# Mutating a minibinder against a FAS1-like dehydratase domain

A phenylalanine on a strand available for backbone pairing was the landmark of this site on the target, a bacterial FAS1-like dehydratase domain-containing protein. The starting design, an 89-residue minibinder, laid its first strand along that strand and rested its first helix on the neighbouring surface.

Target sequence: MPEEKLPEWFETDFFLHDKQQRSWDELEVGEEYETVPFTVTAERIAKYVEGTEDYNPVFCDEEAAKDSQFGGIIAPPTIVVPIVFATTPPDIWIKMPGAVNPGQKLEFGVPVRPGDTIRCRARLTDKYTKRGRKYAMGRMHILNQRDEVVCVWTGGLILPR

Starting binder sequence: MIRLTIDFFPPGDAPPDASGAEPLDDSESNRPMLAAARTMFQAQGEVLPPAKHEVGAETDENGVERLYVFRRDADGTLTLVARVIRERD

A model of the two together, with the target as the first chain:
């Protein structure tokens, strides 16, 4: 019997990987990583819409989207979040089990359209301790196939180790 | 441009003031911000179960929207666990 355990947009367990991440002490400010490029299909957009229950017509109704300022279907902007995690190499600190999320800021640019390929370029911008918590801060630029900025994502994680 | 700021409030931290928030059910107008919070919880490997969370919302005089996500604890207390801020330039 065919099985669909997780949607394609959740291709990797986020924090329960059996992986060898460097500890907070081993991280170096200024280090960078890139995600594997990912093509966002109409099917993935539809599944994300269904999973989040955000049925804005510009995400799921071709005629309404055609008549909108966007001229066609766009993905909900937050679709970049599961995609970045799914396409980030498993040894990167953002996938460390037990990490605590204090908050994130997402600044959206051009929309993602069916068929766009996105990738993320990320940099560790700071690491510090505050009240005994180990923070690792990053900035990510999420780009489409034309090098247009889809999202600038800033924030960090509190690492257990 | 749309900017989302999502904050999480672990146990033991002083929460921000949410006294201006009005309780809402999961209405269509709040769906985009609730979707953002759900996405961030899922990215952490957590689930935002509907039975244990309540939402409130407010819009200030400048049009800045805030959605507050509360966990209902076993003693009936509501603990603020997340806030989404949406701003438009």
């Amino acid at each position: 019997m065919p099985e669909e355990k997780l949607p394609e947009w959740f291709e990797t367990d986020f924090f329960l990987h059996d992986k060898q991440q460097r500890s907070w002490d081993e991280l170096e400010v200024g280090e960078e990583y890139e995600t594997v490029p990912f093509t966002v299909t109409a099917e993935r957009i539809a599944k994300y819409v269904e999973g989040t229950e955000d049925y804005n017509p510009v995400f799921c109704d071709e005629e309404a989207a055609k008549d909108s300022q966007f001229g066609g279907i766009i993905a909900p902007p937050t679709i970049v979040v599961p995609i970045v995690f799914a396409t980030t190499p498993p040894d990167i600190w953002i996938k460390m089990p037990g990490a605590v999320n204090p908050g994130q800021k997402l600044e959206f640019g051009v929309p993602v359209r069916p068929g766009d390929t996105i990738r993320c370029r990320a940099r560790l911008t700071d690491k510090y301790t505050k009240r005994g918590r180990k923070y690792a801060m990053g900035r990510m630029h999420i780009l489409n196939q034309r090098d247009e900025v889809v999202c600038v994502w800033t924030g960090g994680l509190i690492l257990p180790r | 441009m749309i900017r989302l700021t999502i904050d999480f409030f672990p146990p033991g931290d002083a929460p921000p003031d949410a006294s201006g928030a009005e309780p809402l059910d999961d209405s269509e107008s709040n769906r985009p911000m609730l979707a953002a919070a759900r996405t961030m919880f899922q990215a952490q490997g957590e689930v935002l179960p509907p039975a244990k969370h309540e939402v409130g919302a407010e819009t200030d005089e400048n049009g800045v929207e805030r959605l507050y996500v509360f966990r209902r604890d076993a003693d009936g207390t509501l603990t603020l666990v997340a806030r989404v801020i949406r701003e438009r330039d």

The binder's Ile2, Leu4, Ile6 and Phe8 made backbone hydrogen bonds with the target's Phe108, Leu106, Gln104 and Pro102, respectively. From the binder's helix, Met40 nestled among target Val81, Gln104, Leu106 and Trp153. Nothing was measured in a laboratory: every structure was predicted, and every effect was judged from the computed interface.

## 1. Asp13 to Leu

The Asp13 to Leu variant of the binder was predicted to engage the target about as strongly as the starting design did. In a binder loop, the aspartate had formed a salt bridge with target Arg133. Leucine gave that up and leaned on target Pro102, while binder Thr39 picked up target Pro82. New nonpolar contact may have offset the lost charge pair. The mutation was not kept.

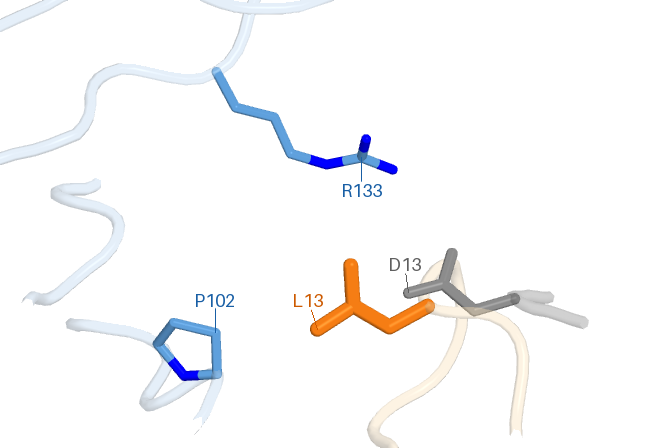
Binder Asp13 to Leu, with the old side chain in gray, the new one in orange, and target Pro102 and Arg133 in blue. Dashes in these pictures mark polar contacts in a single prediction; the text follows the consensus of the predictions, so the two can differ.

## 2. Arg3 to Lys and Arg31 to Gln

Here Arg3 to Lys and Arg31 to Gln together kept predicted binding steady. On the binder's strand, Arg3 had lain across target Lys105 and Glu107, forming a salt bridge with the glutamate. Lysine touched both but lost the bridge and brought its positive charge near Lys105. In the binder's helix, residue 31 only grazed target Glu53 before and after. The bridge appeared dispensable, and neither mutation was carried forward.

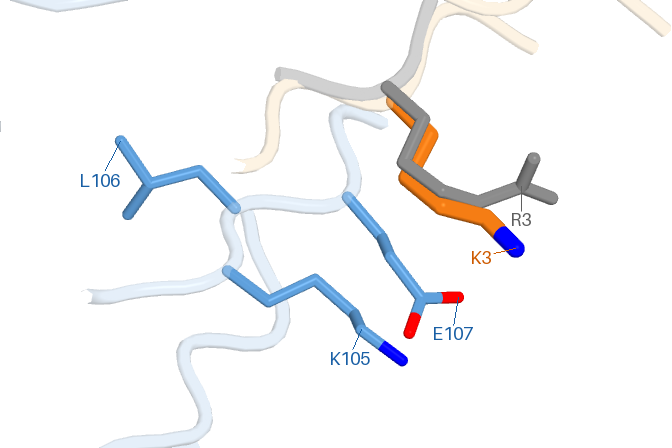
Binder Arg3 to Lys beside target Lys105, Leu106 and Glu107.

## 3. Gln44 to Met

When the binder took on Gln44 to Met, its modelled engagement with the target was preserved. This helix glutamine had rested against target Asn101 and hydrogen-bonded to its backbone. Methionine lay against target Val81 and Gln104, with a hydrogen bond to Asn101 now coming from the binder's backbone. A flexible nonpolar side chain seemed an even trade, and Gln44 stayed.

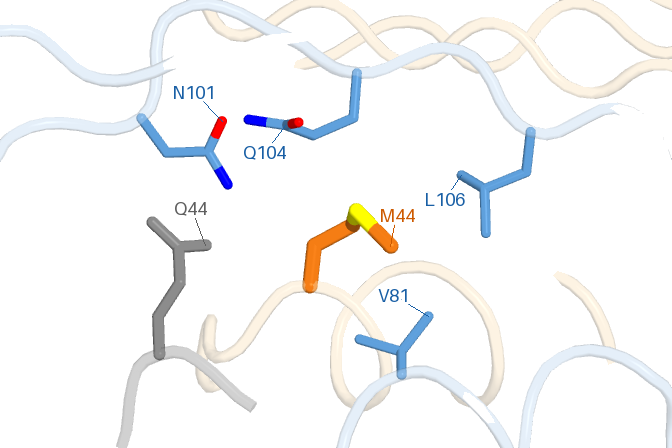
Binder Gln44 to Met, with the old binder laid onto the new pose, among target Val81, Asn101, Gln104 and Leu106.

## 4. Ile2 to Phe and Gln44 to Asp

Under Ile2 to Phe and Gln44 to Asp, the computed interface became neither stronger nor weaker. The binder's new phenylalanine kept the strand's hydrogen bond to target Phe108 and added packing against that residue and Pro77. The short aspartate no longer reached target Asn101. Elsewhere, binder Ala35 met target Asp54, and binder Met40 parted from target Leu106. A gain on the strand may have cancelled a loss on the helix, but the step could not separate them. Both mutations were set aside.

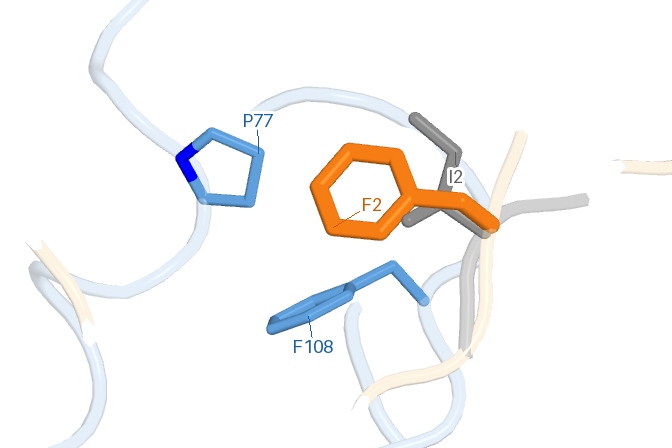
Binder Ile2 to Phe with target Pro77 and Phe108.

## 5. Ala43 to Gly

The Ala43 to Gly variant's predicted affinity for the target was maintained. Removing this methyl group from the binder's helix ended its contact with target Phe85. Meanwhile, binder Phe8 touched target Gly103, and binder Arg31 formed a salt bridge with target Glu53. Either the methyl mattered little or those additions made up for it. Alanine was retained.

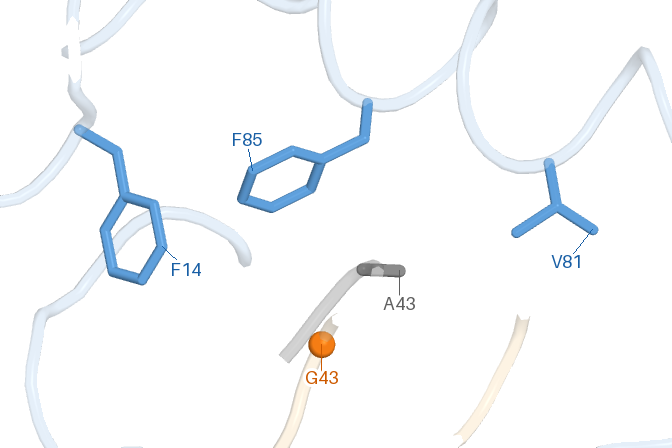
Binder Ala43 to Gly near target Phe14, Val81 and Phe85.

## 6. Ile6 to His

The Ile6 to His variant was predicted to engage the target less strongly than the best design so far did. Ile6 had sat midway along the binder's paired strand, its backbone bonded to target Gln104. The variant could not be placed reliably, so its contacts were unknown. Isoleucine favors strands, and a polar ring plausibly supported the pairing less well. The mutation was dropped.

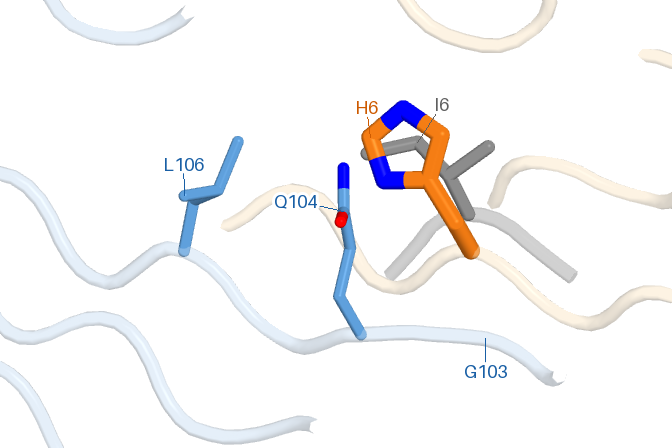
Binder Ile6 to His alongside target Gly103, Gln104 and Leu106.

## 7. Asp7 to Trp

Here Asp7 to Trp lowered predicted binding. The aspartate, on the same binder strand, had only brushed target Pro102 and Gly103, yet with tryptophan no trustworthy arrangement of the complex emerged. Such light contact did not explain the loss, although the bulky ring may have lacked room beside the paired backbones. Asp7 stayed.

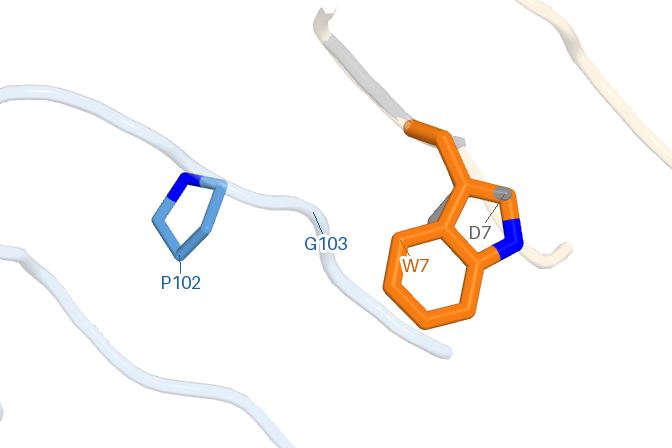
Binder Asp7 to Trp next to target Pro102 and Gly103.

## 8. Ile2 to Arg

When the binder took on Ile2 to Arg, its expected engagement with the target was impaired. Ile2 had tied the start of the strand to target Phe108 through the backbone, whereas the arginine variant's placement was uncertain. Since phenylalanine had been tolerated here in step 4, albeit with a second mutation, the position probably preferred a hydrophobic side chain to a charged one. Arginine was not adopted.

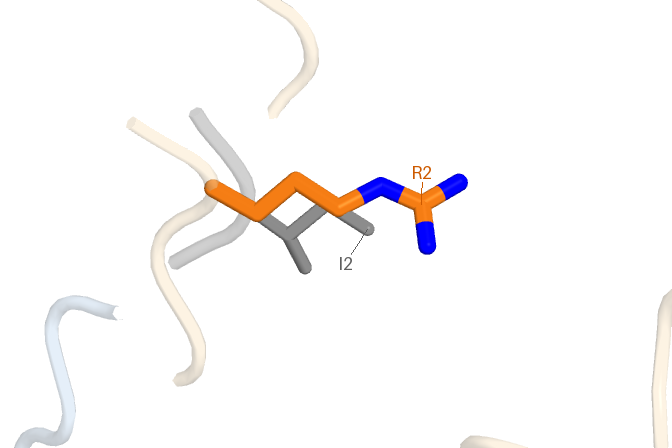
Binder Ile2 to Arg, with no target residue near enough to be drawn.

## 9. Phe8 to Met

Under Phe8 to Met, the modelled interface stayed about as strong as before. Like phenylalanine, methionine on the binder's strand lay against target Asn101 and Pro102 and kept the backbone bond to the proline. Target Leu106 traded its contact with binder Met40 for one with binder Ile6. An aromatic ring thus seemed unnecessary at position 8, but the starting design remained the best so far.

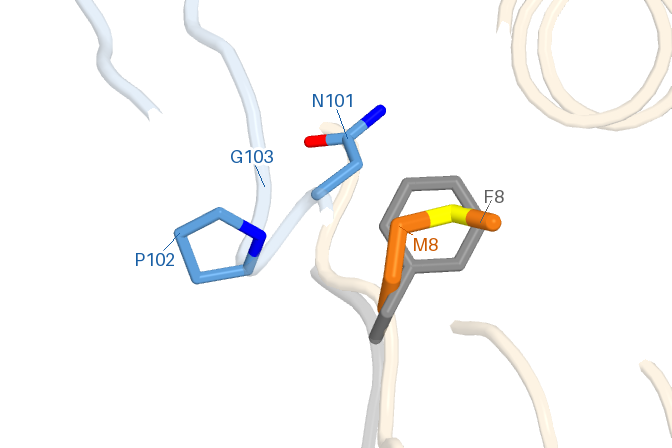
Binder Phe8 to Met with target Asn101, Pro102 and Gly103.

## 10. Asp7 to Glu

The Asp7 to Glu variant's computed affinity was essentially unchanged. The longer acid skimmed target Pro102 and Gly103 just as aspartate had. Read with step 7, this suggested that the binder's strand accepted a modest extension with the same charge more readily than a large, uncharged ring. Glutamate was not carried forward.

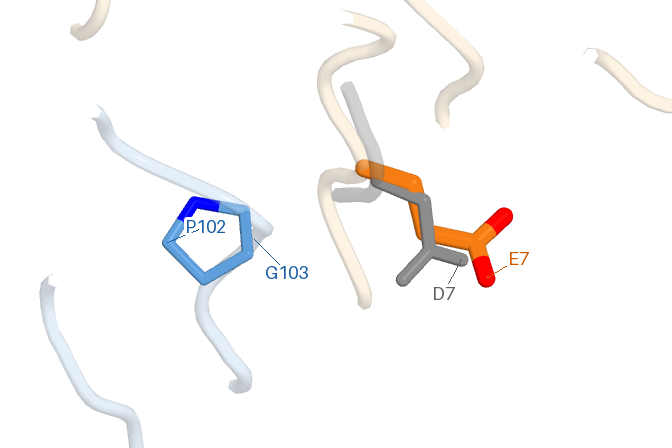
Binder Asp7 to Glu beside target Pro102 and Gly103.

## 11. Leu4 to Tyr

The Leu4 to Tyr variant was predicted to engage the target as strongly as the best design so far did. At this binder strand position, both residues bonded to the backbone of target Leu106 and pressed against target Phe108. Tyrosine's ring apparently supplied comparable nonpolar surface, and leucine remained in place.

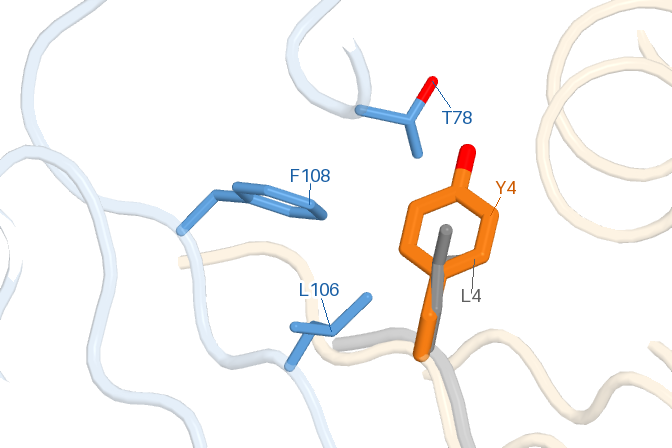
Binder Leu4 to Tyr among target Thr78, Leu106 and Phe108.

## 12. Leu4 to Glu and Ala35 to Gly

Here Leu4 to Glu and Ala35 to Gly sharply lowered predicted binding. Binder Leu4 had leaned on target Phe108, and binder Ala35, in the helix, on target Thr52. The variant had no dependable bound structure. Unlike leucine or tyrosine, glutamate would have put a charge against a nonpolar patch, while glycine could have removed packing and loosened the helix. Either or both could have been responsible, and neither was kept.

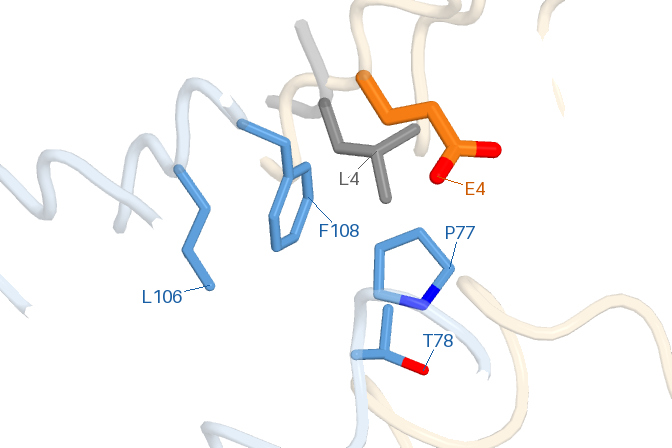
Binder Leu4 to Glu near target Pro77, Thr78, Leu106 and Phe108.

## 13. Pro10 to Tyr

When the binder took on Pro10 to Tyr, its predicted engagement with the target was enhanced. The proline, in the loop after the binder's first strand, had made no lasting contact. Tyrosine reached target Val100 and Asn101 and hydrogen-bonded to the backbone of Asn101. Its combination of a broad ring and a polar group likely suited this partly polar target loop, extending the interface beyond the paired strands. This variant became the best design so far.

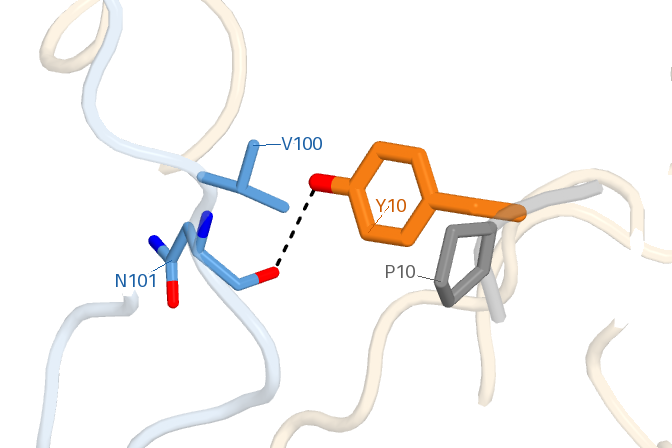
Binder Pro10 to Tyr with target Val100 and Asn101.

## 14. Arg38 to Lys

Under Arg38 to Lys, added to the Tyr10 design, the computed interface became much stronger. From the binder's helix, arginine had hydrogen-bonded to the backbone of target Thr52. Lysine kept that bond, settled against Thr52 and formed a salt bridge with target Glu53. Binder Gln42 also gained contact with target Phe10, while binder Arg31 lost a hydrogen bond to the Glu53 backbone. As the charge was unchanged, the benefit probably came from fit, with the shorter, slimmer lysine placing its charge better. Lys38 was carried forward with Tyr10.

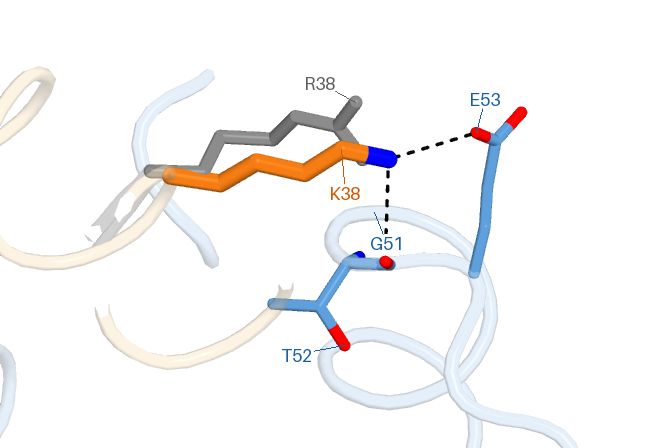
Binder Arg38 to Lys beside target Gly51, Thr52 and Glu53.

## 15. Gln44 to Val

The Gln44 to Val variant's predicted affinity decreased steeply. Valine still touched target Asn101 but lost glutamine's hydrogen bond to it. Further along the helix, binder Lys38 lost its hold on target Thr52 and Glu53. The missing hydrogen bond was probably not the whole cause, since aspartate had also lacked it in step 4. Valine branches next to the backbone, unlike glutamine, methionine or aspartate, and may have shifted the helix, though those earlier variants came from a different parent design. Gln44 was retained.

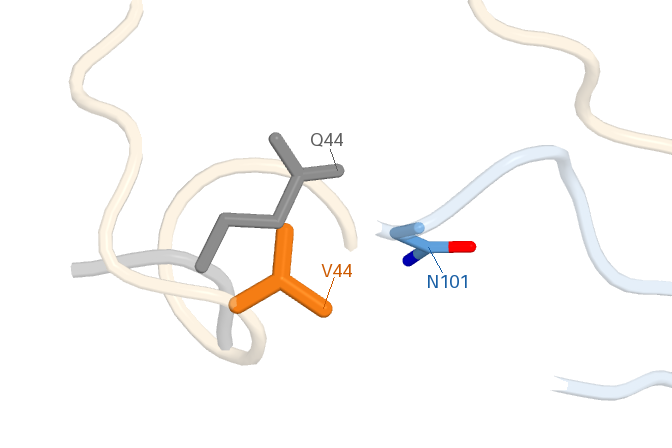
Binder Gln44 to Val next to target Asn101.

## 16. Pro32 to Thr and Pro49 to Thr

The variant with Pro32 to Thr and Pro49 to Thr was predicted to engage the target more strongly than the best design so far did. Neither site's own contacts changed: binder residue 32, in the helix, still only grazed target Asp54, and residue 49, in a binder loop, still had no consistent partner. However, binder Glu28 gained a hydrogen bond to target Asn56, and binder Arg31 a salt bridge with target Asp54. Relieving proline's backbone constraint may have let this region settle against the target, but neither mutation was tested alone. Both were kept.

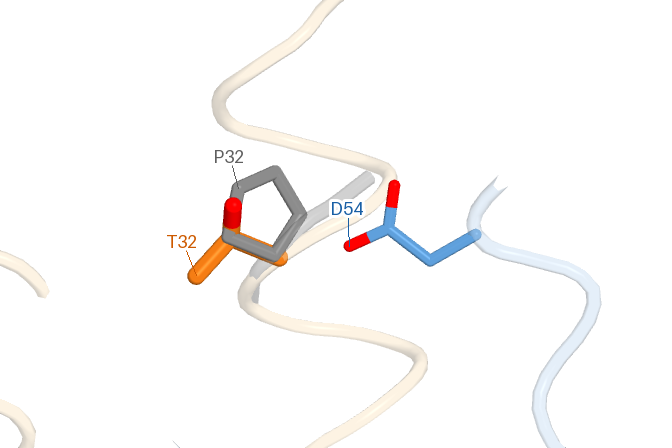
Binder Pro32 to Thr near target Asp54.

## The best design and what this target favored

The best design overall carried Pro10 to Tyr, Pro32 to Thr, Arg38 to Lys and Pro49 to Thr. It ranked far above the start in predicted binding, and its interface was modelled with confidence.

Final binder sequence: MIRLTIDFFYPGDAPPDASGAEPLDDSESNRTMLAAAKTMFQAQGEVLTPAKHEVGAETDENGVERLYVFRRDADGTLTLVARVIRERD

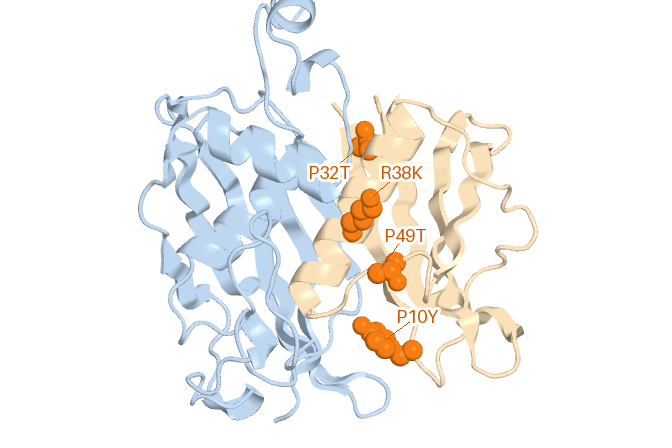
The whole final complex, with the target in pale blue, the binder in pale orange and the side chains that differ from the start as orange spheres.

The predictions favored a binder strand paired through positions 2, 4, 6 and 8 with the target backbone from Phe108 to Pro102. Hydrophobic or aromatic side chains suited these positions, with some freedom of shape at 2, 4 and 8. Just beyond the strand, tyrosine at binder position 10 was preferred to proline and reached target Val100 and Asn101.

On the binder's helix, the favored design placed Thr39, Met40, Gln42 and Ala43 against the largely nonpolar surface around target Phe10, Val81, Phe85 and Trp153, with Gln44 bonding to target Asn101. Positive charges faced the target's acidic loop, with binder Lys38 pairing with Glu53 and binder Arg31 with Asp54. Lysine was strongly preferred to arginine at 38, and threonines at 32 and 49 were preferred, as a pair, to prolines.

In the binder, the predictions argued against arginine at 2, histidine at 6, tryptophan at 7 and, most strongly, valine at 44 and the combination of glutamate at 4 with glycine at 35.